Scientist: Which surface of this ABM domain-containing protein does our nanobody cover?

Target: MIRVLIERHIAETLESAYEVRARKVLQQAVSAPGFISGETLVDARDPNHRLTLSNWRSEMDWDHWYRSEERKELMAELVPMMDQDETITVLFQS

Starting nanobody: QVQLQESGGGLVQAGGSLRLSCAASGRIFSKLRMGWYRQAPGKERELVATINTKGAAYYADSVRGRFTIARDNAKNTVYLQMNSLNPEDTAVYYCNAELFPPSTGDRYHYWGQGTQVTVSS

Backbone model:
């Protein structure tokens, strides 16, 4: 089992539009092979710093989802709202 | 410091077009997210369109397909091409710039004085 942390920085005034579209990305990920669980989080000190933490059966399953056409199409709607590229960290329990 | 000056507003008949321009002062234009907001009498200011530093654009649902935002970094200018105008588009239009320097994480906003757009039926 692996954990994936995604960090995004969202333009001010676009928070609600981002939340709608980010929820769609997570909803599609729920149907992906190897998805276990996920949650969306917000930085307590910066409401425009948004995070997603998810658990996957394997890094191969995560990589397959990450590279999928389904994810790519959904991400195209998020890119205009982001001030920089998302940061992705793949994690193991220590 | 960034100073923003809008131009191109005016009176136009329904179905017509206008092009708004916003000239920015200073040396950091290429680092700015640029945007257009509007405020009609008695309403809250609302986002119309925004364009990030890489040229990716977002539009409010009410203007999608009719309005186009574009930036020209060589001229320190952002444009809003407004087509198929209707009376509901009547508002003061404001240019906005946002700076989010990665090194500090702080966000800075700059606003123009606004330009009136009036669409008659």
């Amino acid at each position: 089992m692996i954990r994936v942390l995604i960090e995004r920085h969202i333009a001010e005034t676009l928070e609600s539009a981002y939340e709608v579209r980010a929820r769609k990305v997570l909803q599609q990920a729920v149907s992906a092979p190897g998805f276990i669980s996920g949650e969306t989080l917000v930085d307590a000190r910066d409401p425009n710093h948004r995070l997603t933490l998810s658990n996957w059966r394997s890094e191969m399953d995560w990589d397959h989802w990450y590279r999928s056409e389904e994810r790519k199409e959904l991400m195209a709607e998020l890119v205009p709202m982001m001030d920089q590229d998302e940061t992705i960290t793949v994690l193991f329990q220590s | 410091q960034v100073q923003l000056q809008e131009s191109g507003g005016g009176l136009v008949q329904a179905g017509g077009s206008l092009r708004l321009s916003c000239a920015a002062s200073g040396r950091i234009f290429s680092k700015l997210r640029m945007g257009w907001y509007r405020q009609a009498p008695g309403k809250e200011r609302e986002l119309v369109a925004t364009i990030n530093t890489k040229g990716a654009a977002y539009y409010a649902d009410s203007v999608r397909g009719r309005f186009t935002i574009a930036r020209d970094n060589a001229k320190n200018t952002v444009y809003l091409q407004m087509n198929s105008l209707n009376p509901e588009d009547t508002a003061v239009y404001y240019c906005n710039a946002e700076l989010f320097p990665p090194s500090t994480g702080d966000r800075y906003h700059y606003w123009g004085q606004g330009t009136q757009v009036t669409v008659s039926s």

Colleague: Mainly the target's stretch from H9 to A17 and another from V79 to D85, which mix hydrophobic and acidic side chains. Numbering is sequential along each chain, without an antibody scheme. All structures and binding changes here are computed, not measured.

Scientist: Estimate what the nanobody mutations R33N/N52D/A57Y do to binding.

Colleague: They likely impair it greatly, and no reliable pose emerges. In CDR1, R33 pairs with target D83 and hydrogen-bonds to the P80 and M82 backbone. Asparagine lacks that reach and charge, though the accompanying CDR2 changes may also matter.

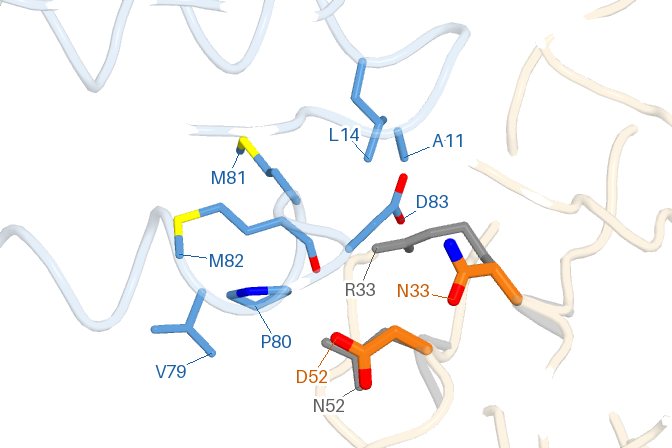
R33N/N52D overlaid on the earlier pose near target P80, M82 and D83, with old side chains gray, new ones orange and target residues blue. Here and below, any dashes link polar atoms that lie close in one sampled model; the description keeps to bonds found in a majority of the models.

Scientist: Does A56E/F100R confer improved recognition?

Colleague: No, predicted recognition worsens sharply, with no dependable pose. A56 in CDR2 rests on target P80, and F100 in CDR3 on H9 and D83. Glutamate may be unwelcome beside nonpolar proline.

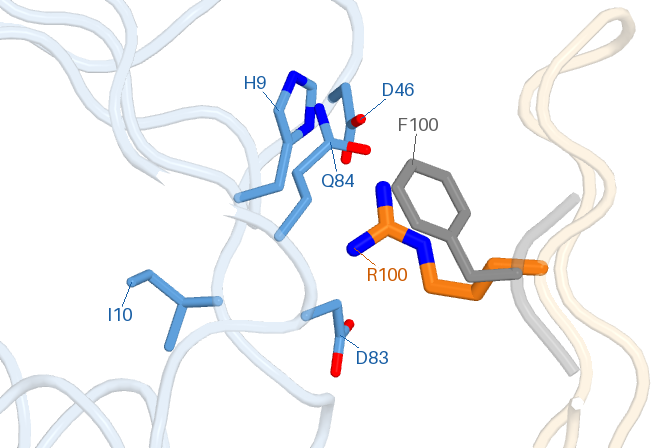
F100R overlaid near target H9, D83 and Q84.

Scientist: If we make N52H/F100Q, do we lose affinity?

Colleague: Yes, predicted affinity plunges, and the placement is uncertain. N52 only grazes target V79, P80 and M82. Histidine might crowd them, while glutamine gives up F100's aromatic packing.

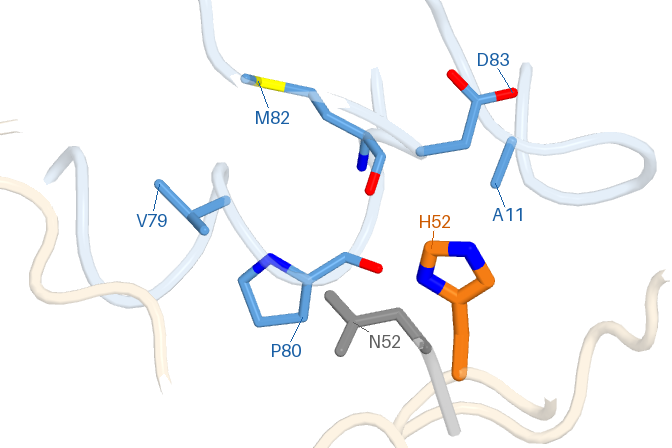
N52H near target V79, P80 and M82.

Scientist: How should T50S/Y58R affect binding?

Colleague: It likely suffers badly, with no settled pose. In CDR2, T50 merely brushes target L14, but Y58 lies against L14, A17 and M81. That hydrophobic patch probably suits a ring better than a charge.

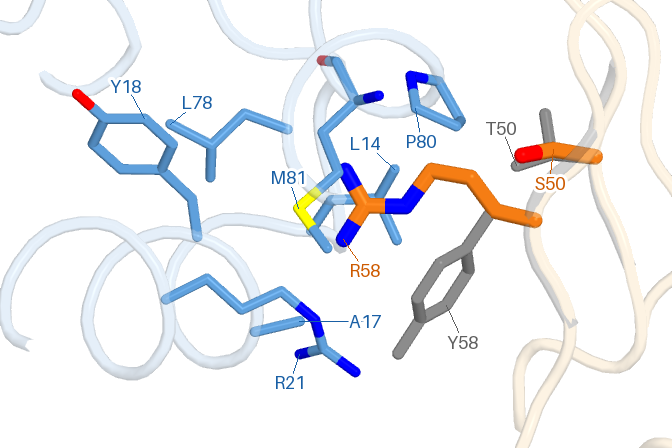
T50S/Y58R overlaid near target L14, A17 and M81.

Scientist: Is recognition better with E98Y/F100R/R107K?

Colleague: Yes, predicted recognition improves greatly, making this the parent sequence, our best so far. E98 sat near the like charge of target D83, whereas Y98 packs against A11 and E12. R100 keeps the H9 contact, pairs with D83 and hydrogen-bonds to Q84. K107 trades arginine's bonds to the I10 backbone and D83 for salt bridges with E12 and D46 and a hydrogen bond to N48. Framework L47 loses target L14. Better charge matching plausibly helps, but no single mutation can take the credit.

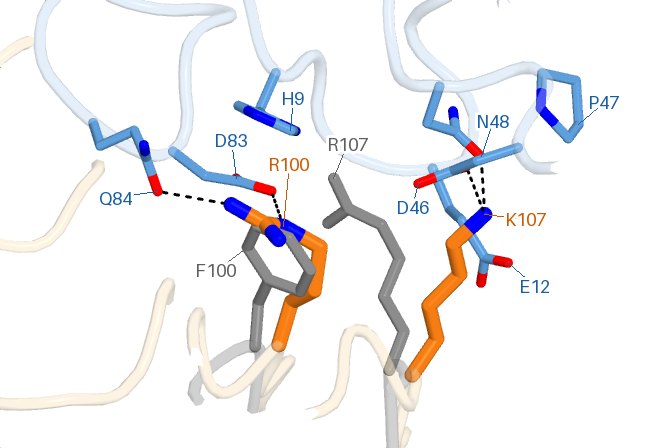
F100R/R107K near target H9, E12, D46, N48 and D83.

Scientist: Does Y58F/P102I/K107R cost us affinity?

Colleague: Yes, a great deal in the prediction, so the parent sequence stays. F58 keeps tyrosine's contacts, and I102 gains packing on target Q84. However, R107 stops packing on N48, Y98 loses A11, and R100 loses its D83 salt bridge. A subtly disturbed CDR3 may be responsible.

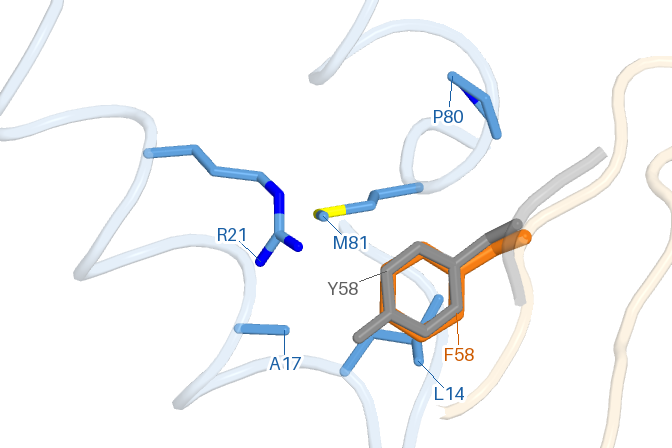
Y58F near target L14, A17 and M81.

Scientist: Estimate the effect of N52S/Y98V.

Colleague: Likely a severe impairment, without a trustworthy pose. In the parent sequence, N52 hydrogen-bonds to the backbone of target V79, and Y98 covers A11 and E12. Both replacements may be too short.

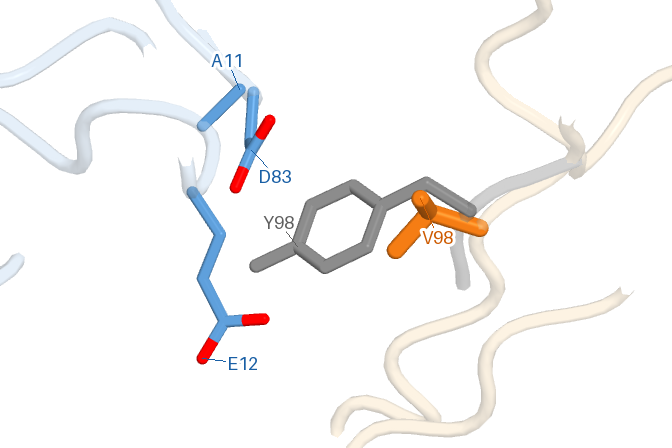
Y98V overlaid near target A11, E12 and D83.

Scientist: Does K54P/A57V/P102T improve recognition?

Colleague: No, it is predicted to be far poorer, with no clear placement. A57 and P102 hardly reach the target, but K54 in CDR2 forms a salt bridge with D85. Proline removes that charge and may distort the loop.

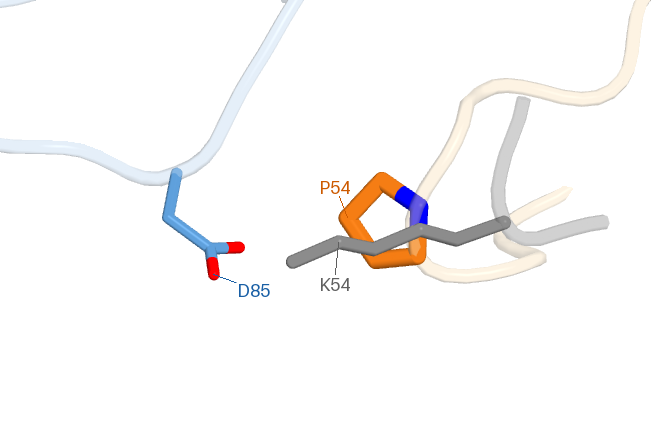
K54P near target D85.

Scientist: Would we lose affinity with N52L/A56P/Y98M?

Colleague: Yes, expected affinity drops steeply, and no firm pose appears. Leucine cannot make N52's side-chain hydrogen bond, proline constrains the backbone beside target V79 and P80, and methionine lacks Y98's flat face. Any could contribute.

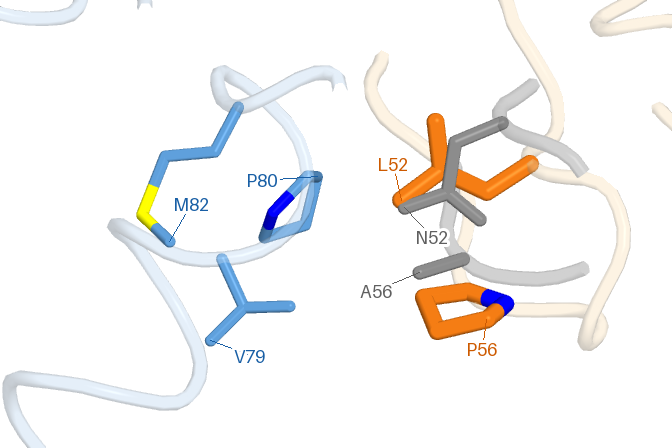
N52L/A56P near target V79, P80 and M82.

Scientist: What is your estimate for A56V/Y58W?

Colleague: It likely impairs binding, so we keep the parent sequence. V56 still packs on target V79 and P80. W58 holds L14 and M81 but loses A17, although nanobody L47 regains L14. The larger ring may fit this patch less well.

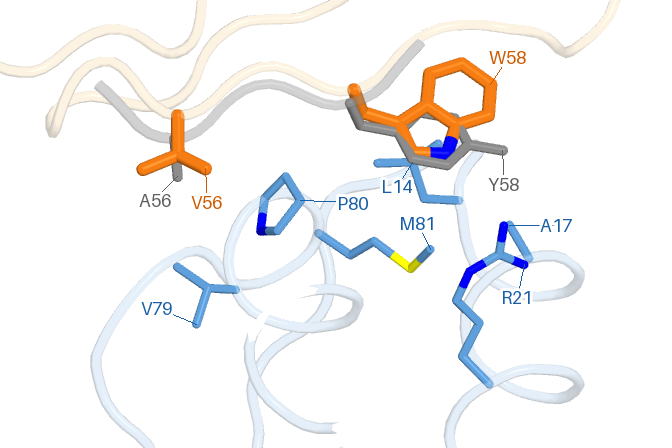
A56V/Y58W near target L14, A17, P80 and M81.

Scientist: Do we get better recognition from Y58R/Y98F/P102G?

Colleague: No, modelled recognition is much worse, and the pose is unresolved. Arginine again replaces the ring on the hydrophobic patch. Position 98 also loses its hydroxyl, and glycine may loosen CDR3.

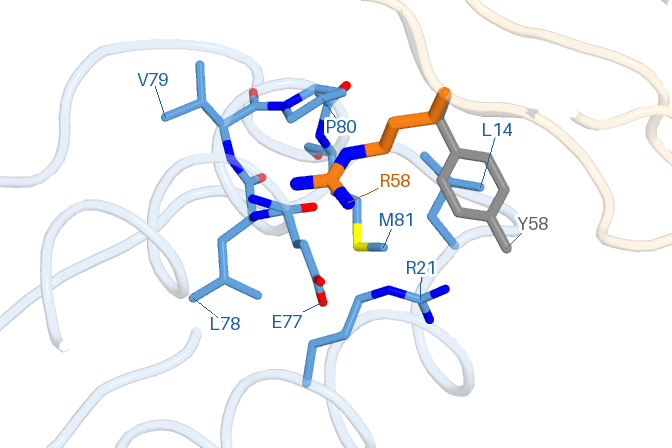
Y58R overlaid near target L14, R21 and M81.

Scientist: If we make R33H/Y58R, does affinity fall?

Colleague: Yes, heavily in the prediction, with no convincing pose. Besides the loss of Y58's ring, a short, mostly neutral histidine is unlikely to preserve R33's salt bridge with target D83.

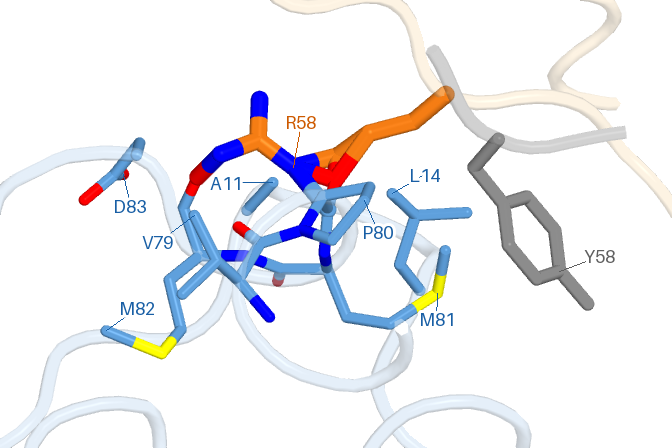
Y58R with target L14, P80, M81 and D83.

Scientist: Estimate how A56Y/D106E changes binding.

Colleague: It likely improves, and this becomes the parent sequence. Y56 packs on target V79 and P80 as alanine did, but offers more surface, and aromatic rings stack well on proline. Neither residue at CDR3 position 106 touches the target steadily. That points to tyrosine, without isolating it.

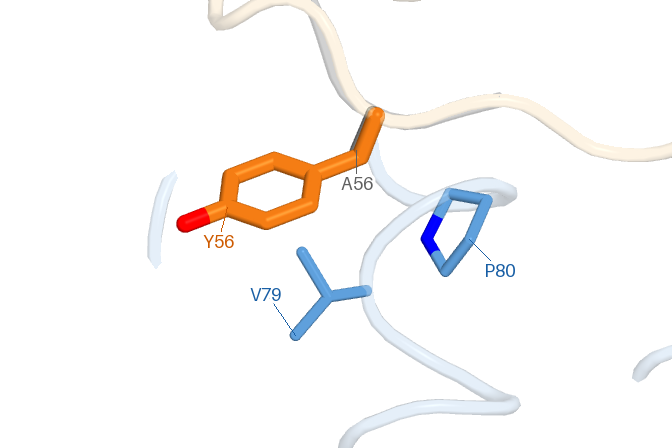
A56Y near target V79 and P80.

Scientist: Does Y58L/Y98R/R100Q confer better recognition?

Colleague: No, predicted recognition deteriorates markedly, with no reliable placement. The rings covering target L14 and A11 both go. So does the charge of R100, whose only steady contact in this parent sequence is packing on H9.

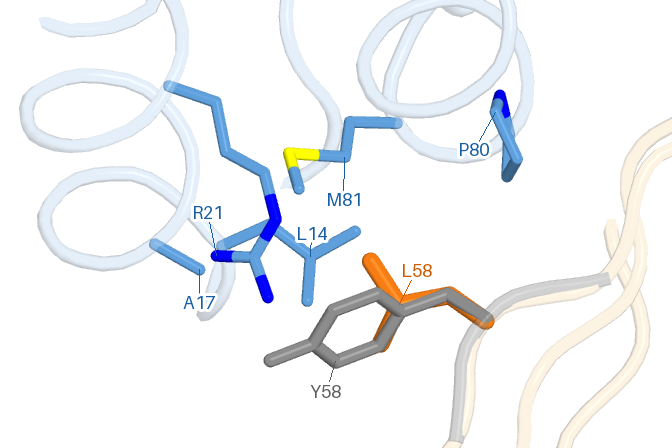
Y58L overlaid near target L14, A17 and M81.

Scientist: Do we sacrifice affinity with A57W/Y98N/K107F?

Colleague: Yes, computed affinity falls a long way, and no pose is credible. Phenylalanine cannot replace K107's salt bridges with target E12 and D46. Asparagine shrinks the surface at 98, and tryptophan adds bulk where A57 only skims P80.

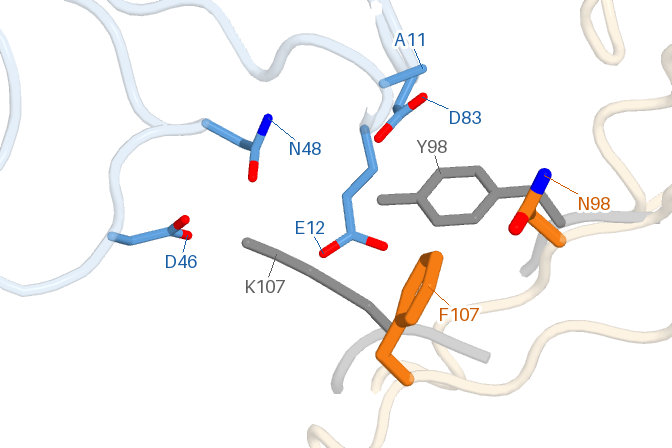
Y98N/K107F overlaid near target A11, E12, D46 and N48.

Scientist: How would you expect A57P/R100K to affect binding?

Colleague: It likely weakens greatly. P57 still just grazes target P80. K100 gives up H9 and only brushes D46 and D83, while K107 stops packing on N48. Positive charge alone seems insufficient at 100, though proline could also be to blame.

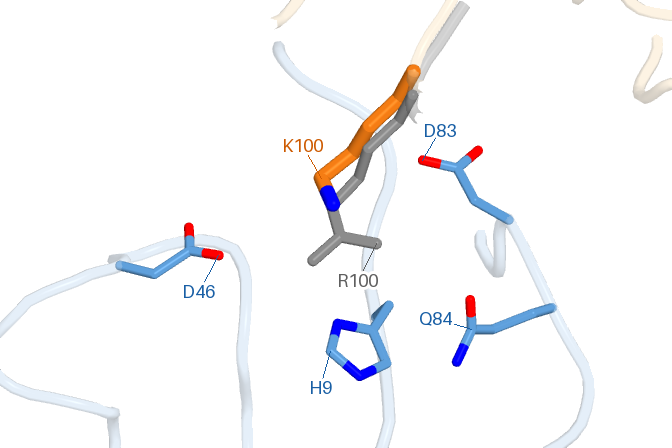
R100K near target H9, D46 and D83.

Scientist: Is the target better recognized with Y56S/R100F/K107R?

Colleague: No, far worse in the model. S56 keeps target P80 but loses V79, and Y58 loses A17. F100 still packs on H9. R107 retains the salt bridges but lets go of N48. Small losses on both loops may add up.

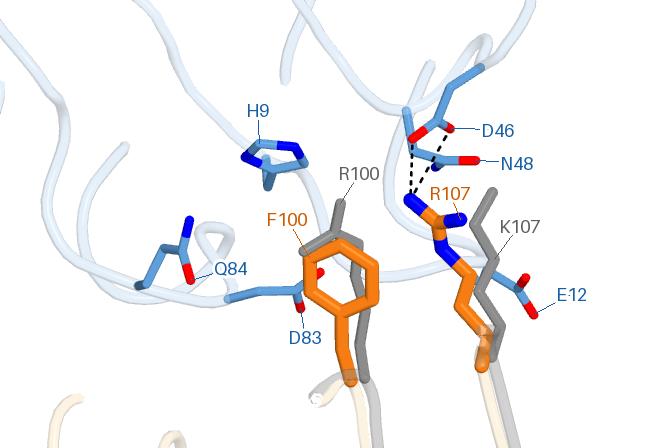
R100F/K107R near target H9, E12, D46 and N48.

Scientist: If we make Y56T/Y58I/R100G, do we lose affinity?

Colleague: Yes, the predicted loss is large, with no secure pose. Smaller branched side chains replace the CDR2 rings, and glycine leaves nothing to pack on target H9, probably stripping away too much contact surface.

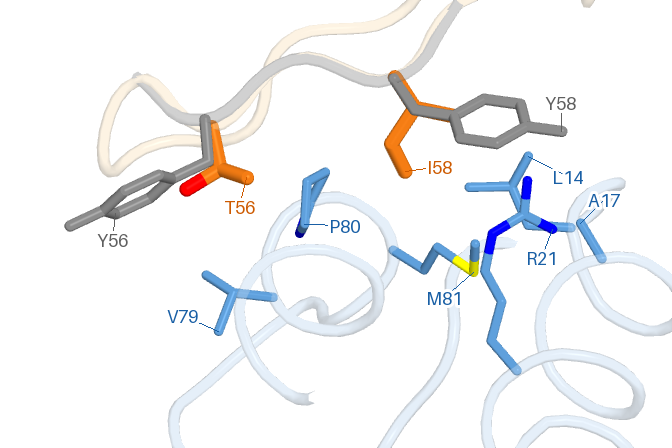
Y56T/Y58I overlaid near target L14, V79, P80 and M81.

Scientist: Which design comes out best overall?

Colleague: The one carrying A56Y/E98Y/F100R/D106E/R107K, from rounds 5 and 13. It is predicted to bind far better than the start, with moderate confidence in its interface.

Final nanobody: QVQLQESGGGLVQAGGSLRLSCAASGRIFSKLRMGWYRQAPGKERELVATINTKGYAYYADSVRGRFTIARDNAKNTVYLQMNSLNPEDTAVYYCNAYLRPPSTGEKYHYWGQGTQVTVSS

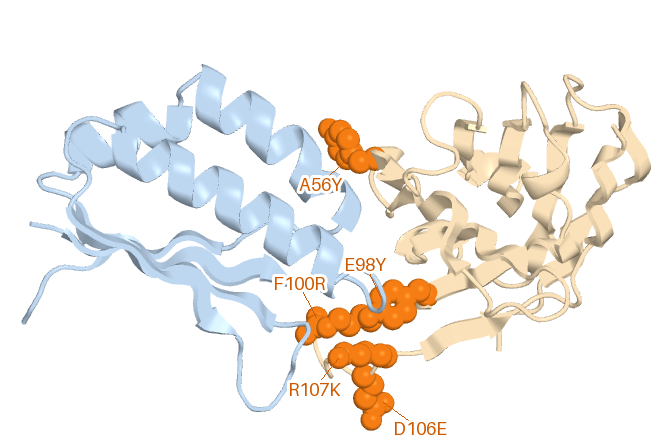
The whole final complex, with the target pale blue, the nanobody pale orange and side chains that differ from the start as orange spheres.

Scientist: So what does this target want from a binder?

Colleague: The predictions favor tyrosines on its nonpolar surfaces: nanobody Y56 on target V79 and P80, Y58 on L14, A17 and M81, and Y98 on A11 and E12. They favor positive side chains at its acidic residues: R33 at D83, K54 at D85, and K107 at E12 and D46, where lysine also packs on N48. R100 covers H9, while nanobody Y37, N52 and H109 hydrogen-bond to target T13, the V79 backbone and E12, respectively.

The predictions argue against an acid facing D83, charged or smaller replacements for those tyrosines, and new prolines in CDR2. Even swaps between lysine and arginine appear only in poorer variants of the improved designs. Since every round combines mutations, these preferences for individual positions remain inferences.